How does a small helical protein grip a surface made of strands and loops? At this site, greasy and aromatic side chains lie among asparagines, a serine and charged groups, so a binder must cover the hydrophobic parts without stranding the polar ones. Our target is a putative pentapeptide repeat protein from Microcoleaceae. Every structure and outcome we discuss is computed, so these are forecasts of binding rather than measurements.

Here is the target: MNKKELLRLYAAGERIFARIKINDTALSGVDLSGINLSKAHLMAFNLSDANFSNANLSGARMLGTNLSGANLSGADLTDADCERSKTDNVILVATNLTGAKGFGSGIGAFICKTIEPGGEFVEGPDWIE

And here is our starting binder, 63 residues long: MAKTAEEVLEEALKEYAGDPEKVAFVRRLRRAIRRYSRRHSSEETKEFDAKVAEITLAVILGQ

The binder's second helix lies against the target's Phe110, Cys112, Pro125 and Trp127, while its third also covers Ile91 and Val93. We make each mutation on the best binder so far, which we call the template.

## Design 1: Phe25Gln

The predicted consequence of Phe25Gln is greatly weakened binding. In the template, this second-helix ring packs against the target's Cys112; with glutamine, no reliable bound arrangement emerges. A flexible, polar amide is presumably a poor substitute for an aromatic face beside sulfur. We keep phenylalanine.

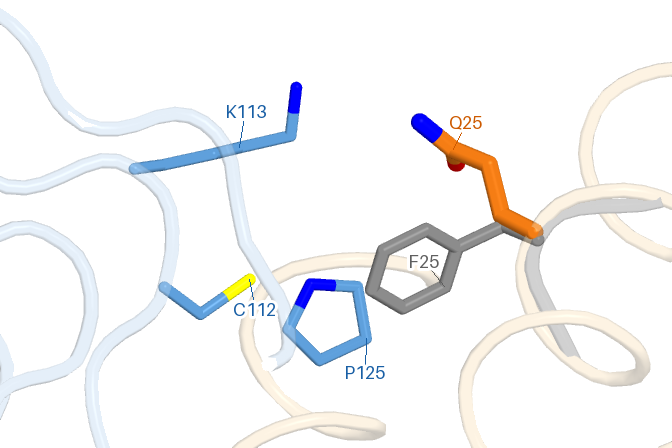
Phe25Gln is overlaid on the template's pose near target Cys112, Lys113 and Pro125, with the old side chain gray, the new one orange and target residues blue. Throughout, dashed lines are the polar contacts of just the one model drawn; the description keeps to bonds found in a majority of the models.

## Design 2: Val59Thr

The Val59Thr variant looks, in the model, like a better binder than the template. Valine, on the third helix, touches the target's Val93. Threonine keeps that contact and adds the target's Ser73, while the binder's Thr56 now also reaches Val93. Threonine has valine's branched shape with a hydroxyl replacing one methyl, which plausibly suits a spot between a greasy and a polar neighbor. This becomes our template.

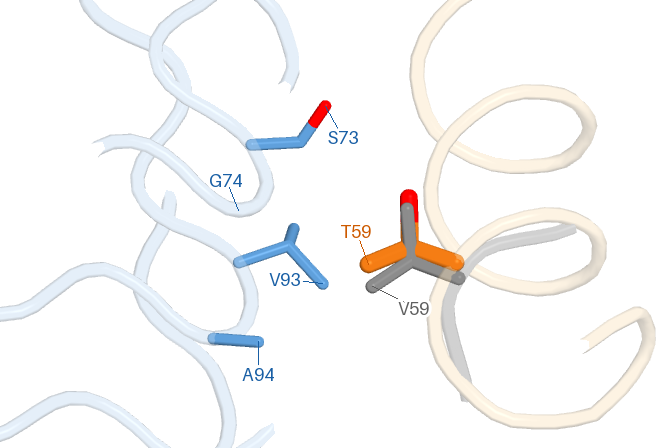
Val59Thr is shown with target Ser73 and Val93.

## Design 3: Thr56Tyr

Checked in silico, Thr56Tyr looks like a major downgrade. The small threonine on the third helix nestles against the target's Val93 and Phe110, and with tyrosine the model cannot place the binder with any certainty. The likely trouble is a large ring where there is little room. Threonine stays.

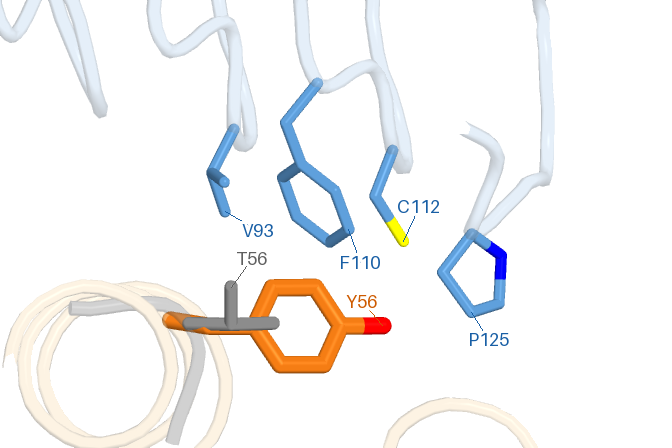
Thr56Tyr is shown with target Val93 and Phe110.

## Design 4: Tyr36Met

Given Tyr36Met, the variant is expected to fall far short of the template in binding. Tyrosine, on the second helix, rests on the target's Trp127, whereas methionine yields no dependable complex. Methionine is hydrophobic too, but it has neither the flat ring nor the hydroxyl, and this design cannot tell us which loss matters. We retain tyrosine.

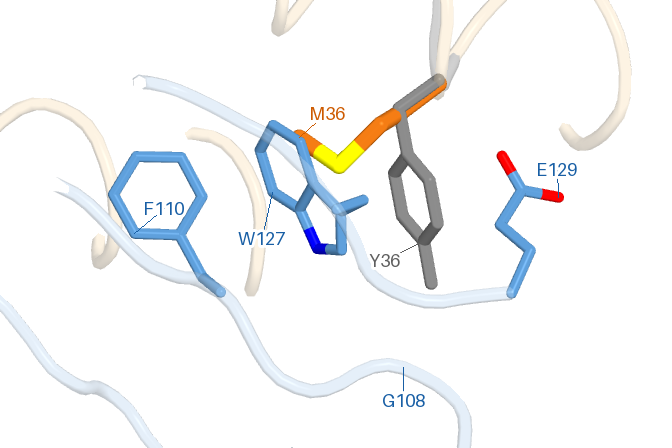
Tyr36Met is overlaid on the template's pose near target Trp127 and Glu129.

## Design 5: Tyr36Phe

In the Tyr36Phe variant, predicted recognition of the target is far poorer than in the template. Again the binding geometry becomes uncertain, although a ring remains available for the target's Trp127. Both replacements lack the hydroxyl, so we can infer that it matters, though the template's packing contact alone does not explain why. Tyrosine remains.

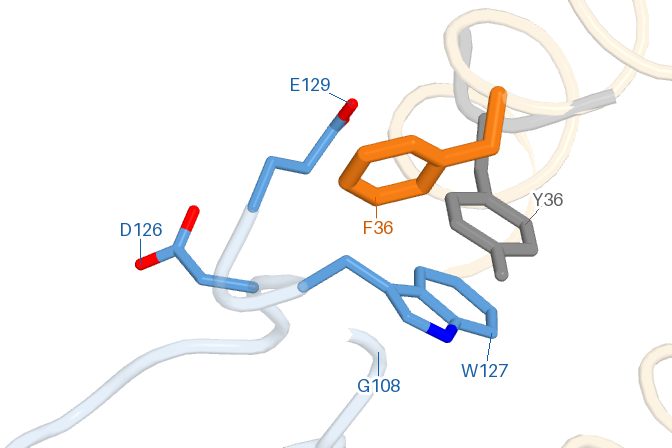
Tyr36Phe is overlaid on the template's pose near target Trp127 and Glu129.

## Design 6: Asp49Leu

Under Asp49Leu, computed binding is better. The aspartate on the binder's third helix only grazes the target's Trp127, while leucine settles against it. We have probably gained by exchanging a carboxylate, which prefers water, for a hydrocarbon that can cover the indole ring. Leucine joins the template.

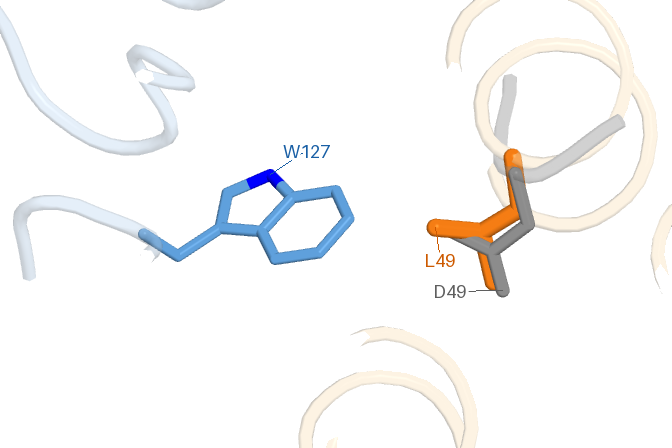
Asp49Leu is shown with target Trp127.

## Design 7: Leu29Val

With Leu29Val, the predicted consequence is preserved binding. Leucine reaches from the second helix to the target's Phe110 and Pro125; the shorter valine loses Phe110 and just brushes Pro125. We might expect a penalty, and the contacts do not explain its absence. With nothing gained, we keep leucine.

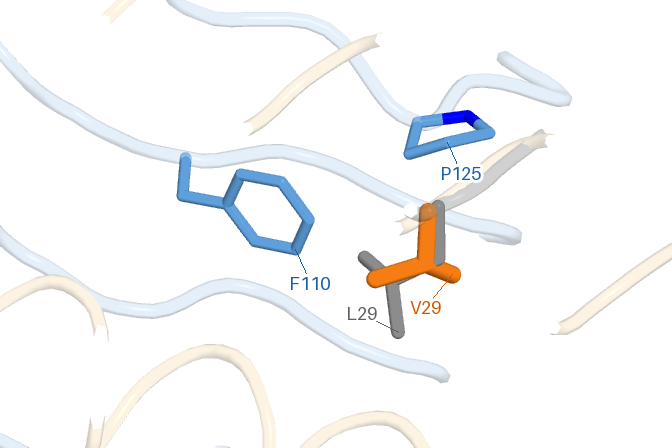
Leu29Val is shown with target Phe110 and Pro125.

## Design 8: Ile60Trp

The Ile60Trp variant is predicted to be a much worse binder than the template. Isoleucine, late in the third helix, sits against the target's Val93 and Lys113. Tryptophan keeps Lys113 but trades Val93 for Ala94. Elsewhere, the binder's Phe25 reaches target Lys113 and its Thr59 hydrogen-bonds to target Ser73, while its Arg28 slips off target Pro125.

So new contacts need not mean a better fit. The bulky indole may be unable to fill isoleucine's place on Val93 without shifting its neighbors. We stay with isoleucine.

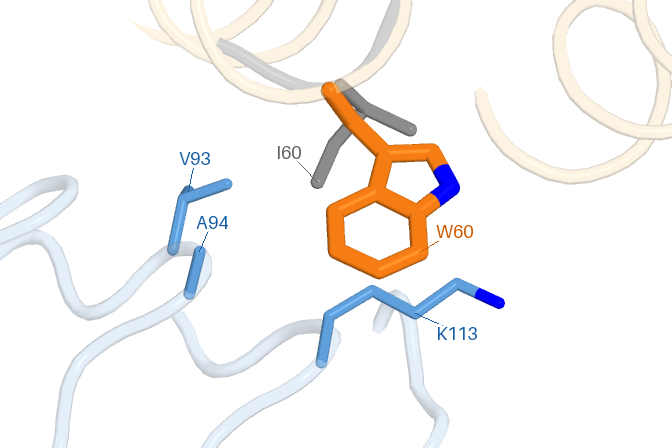
Ile60Trp is shown with target Val93, Ala94 and Lys113.

## Design 9: Lys51His

When we check Lys51His computationally, it looks like a wash. Lysine, on the third helix, lies against the target's Ile91, probably through its long hydrocarbon stem, and histidine makes only glancing contact. That packing appears to contribute little. The template keeps lysine.

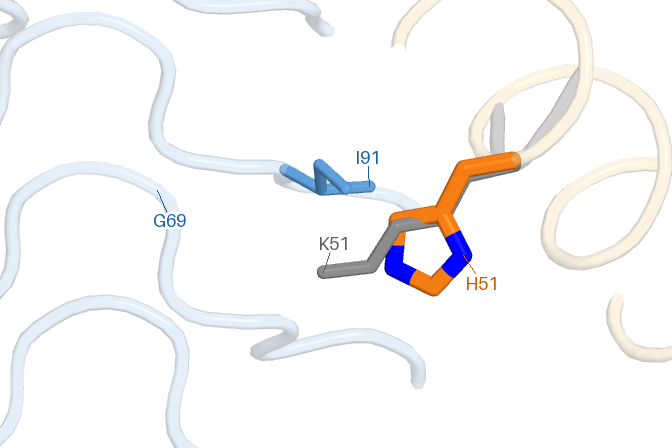
Lys51His is shown with target Gly69 and Ile91.

## Design 10: Ile55Thr

Given Ile55Thr, we expect binding roughly equal to the template's. Isoleucine, on the third helix, meets the target's Asn71 and Ile91; the smaller threonine merely skims these and Ser73. The binder's Lys51 gains a hydrogen bond to the backbone of target Gly69, while its Arg28 loses a salt bridge to target Glu123. These changes may offset one another, or this partly polar spot may accept either residue. Isoleucine stays.

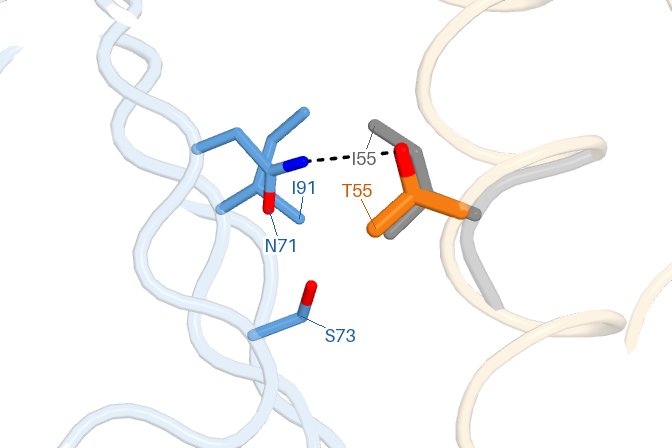
Ile55Thr is shown with target Asn71, Ser73 and Ile91.

## Design 11: Phe48Tyr

In the Phe48Tyr variant, modelled recognition of the target improves over the template. Phenylalanine, on the third helix, packs against the target's Asn89, Ile91 and Trp127. Tyrosine preserves all of that and adds hydrogen bonds to the target's Trp127 and Gly108 backbone. The hydroxyl, able both to donate and to accept, seems to find polar partners at no cost to the ring's fit.

The binder's Tyr36 also now hydrogen-bonds to target Asn89, hinting at why its hydroxyl mattered earlier, and its Lys51 bonds to the backbone of target Gly69. We carry Tyr48 forward.

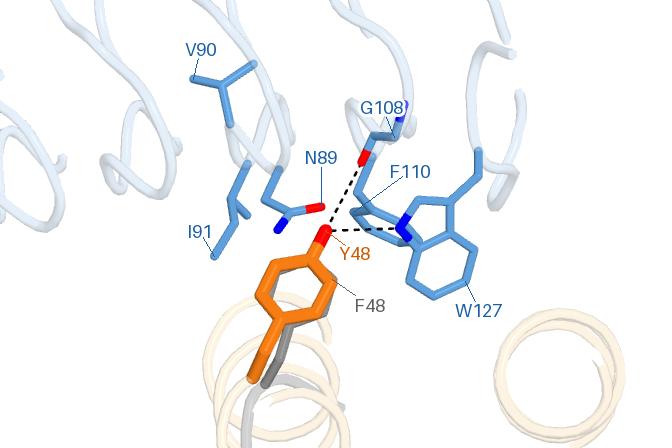
Phe48Tyr is shown with target Asn89, Ile91, Gly108 and Trp127.

## Design 12: Arg39Lys

Under Arg39Lys, predicted binding is essentially unaffected. In the current template, this second-helix arginine hardly reaches the target's Glu129, whereas lysine forms a salt bridge with it. The charge is unchanged, and a pair that water can compete for may be worth little. We leave arginine in place.

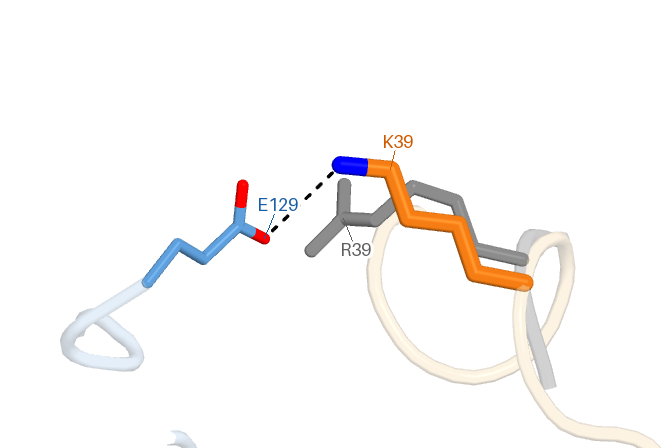
Arg39Lys is shown with target Glu129.

## Design 13: His40Tyr

The computed consequence of His40Tyr is that binding holds steady. Histidine sits in a binder loop with no lasting target contact, and tyrosine only brushes the target's Glu129. A salt bridge appears between binder Arg35 and target Asp126, without evident benefit. The position is probably too peripheral for a larger ring to help, and histidine stays.

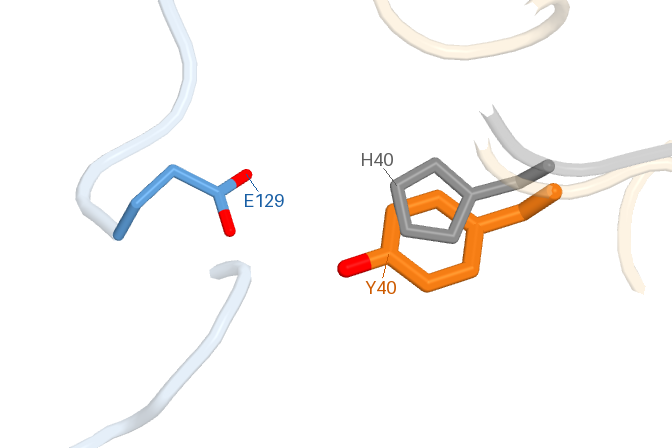
His40Tyr is shown with target Glu129.

## Design 14: Met1Gly

The Met1Gly variant looks like neither a better nor a worse binder in the prediction. Neither residue engages the target from the binder's N-terminus. Still, binder Phe25 picks up target Pro125, and binder Lys51 loses its bond to target Gly69. Such distant shifts may simply be variation between models, which cautions us against overreading them. The template is unchanged.

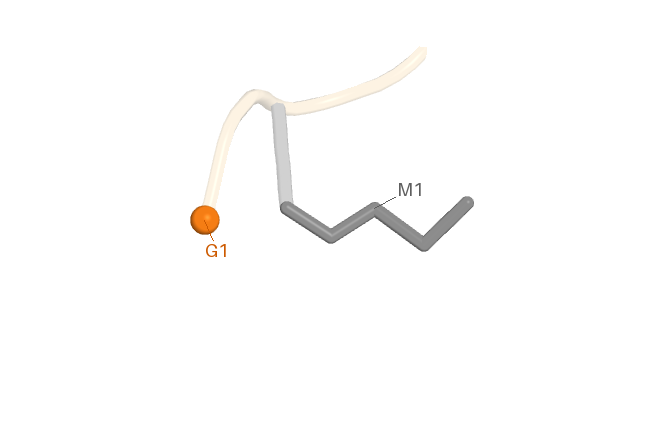
Met1Gly is shown with no target residue close enough to draw.

## Design 15: Ala32Asn

Checked in silico, Ala32Asn comes out about even. Alanine, on the second helix, lightly touches the target's Pro125 and Trp127, while asparagine hydrogen-bonds to the Pro125 backbone. The binder's Phe25, Arg35 and Ile60 gain contacts with target Pro125, Asp126 and Cys112, respectively, but its Lys51 loses target Gly69 and its Thr56 loses target Val93. The new bond may only repay the cost of taking an amide out of water. We keep alanine.

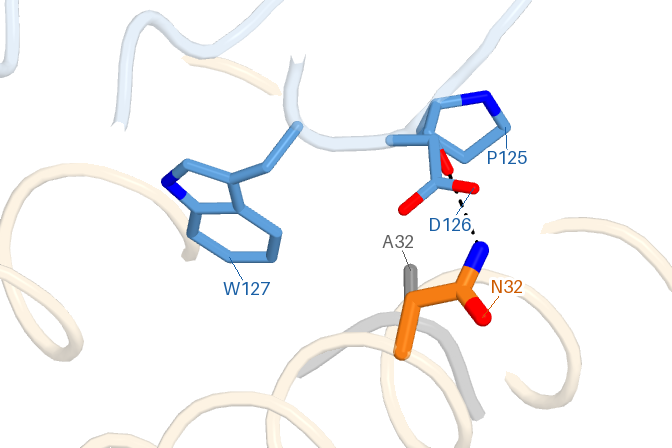
Ala32Asn is shown with target Pro125, Asp126 and Trp127.

## Design 16: Arg28Ala

Given Arg28Ala, the variant is expected to match the template. Arginine, on the second helix, forms a salt bridge with the target's Glu123 and leans on Pro125. Alanine keeps only the proline contact, while binder Arg35 pairs with target Asp126. Either the original bridge is worth little or the new one compensates. Arginine stays.

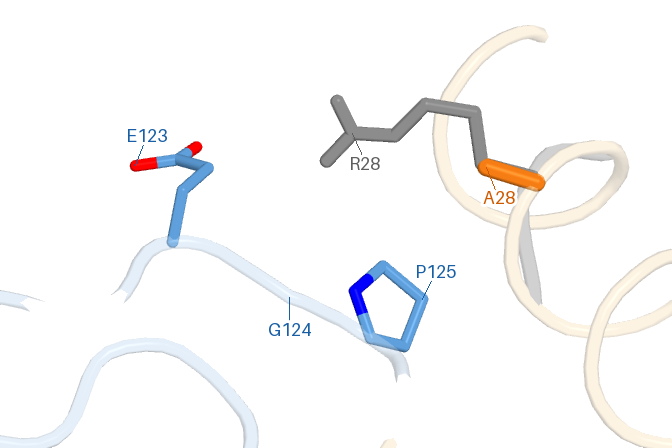
Arg28Ala is shown with target Glu123 and Pro125.

## What this target asks of a binder

Our best binder is design 11, which combines Val59Thr, Asp49Leu and Phe48Tyr. It has a confidently modelled interface and is predicted to bind far better than the starting protein.

Here is its sequence: MAKTAEEVLEEALKEYAGDPEKVAFVRRLRRAIRRYSRRHSSEETKEYLAKVAEITLATILGQ

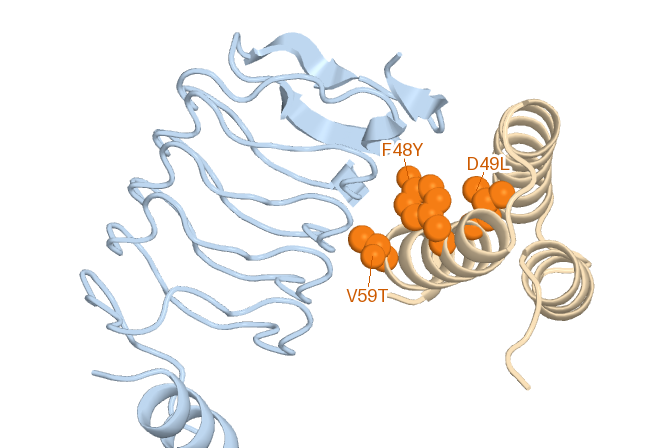
The final complex shows the target in pale blue and the binder in pale orange, with side chains that differ from the start as orange spheres.

The predictions favor hydrophobic coverage with well-placed hydroxyls. Around the target's Trp127, they favor leucine at binder position 49 and tyrosines at 36 and 48, whose hydroxyls can reach the target's Asn89, Gly108 and Trp127. The binder's Ile33 and Val52 also pack here, though we have not varied them. Against the target's Cys112, they favor phenylalanine at 25. Around the target's Val93, they favor compact, branched side chains: threonine at 56 and 59, and isoleucine at 60.

The binder's positions 28, 29, 32, 39, 40, 51 and 55 tolerate the replacements we try, and extra salt bridges bring no clear predicted gain. What the predictions warn against is bulky rings at 56 or 60, a polar amide in place of Phe25, and losing the hydroxyl of Tyr36.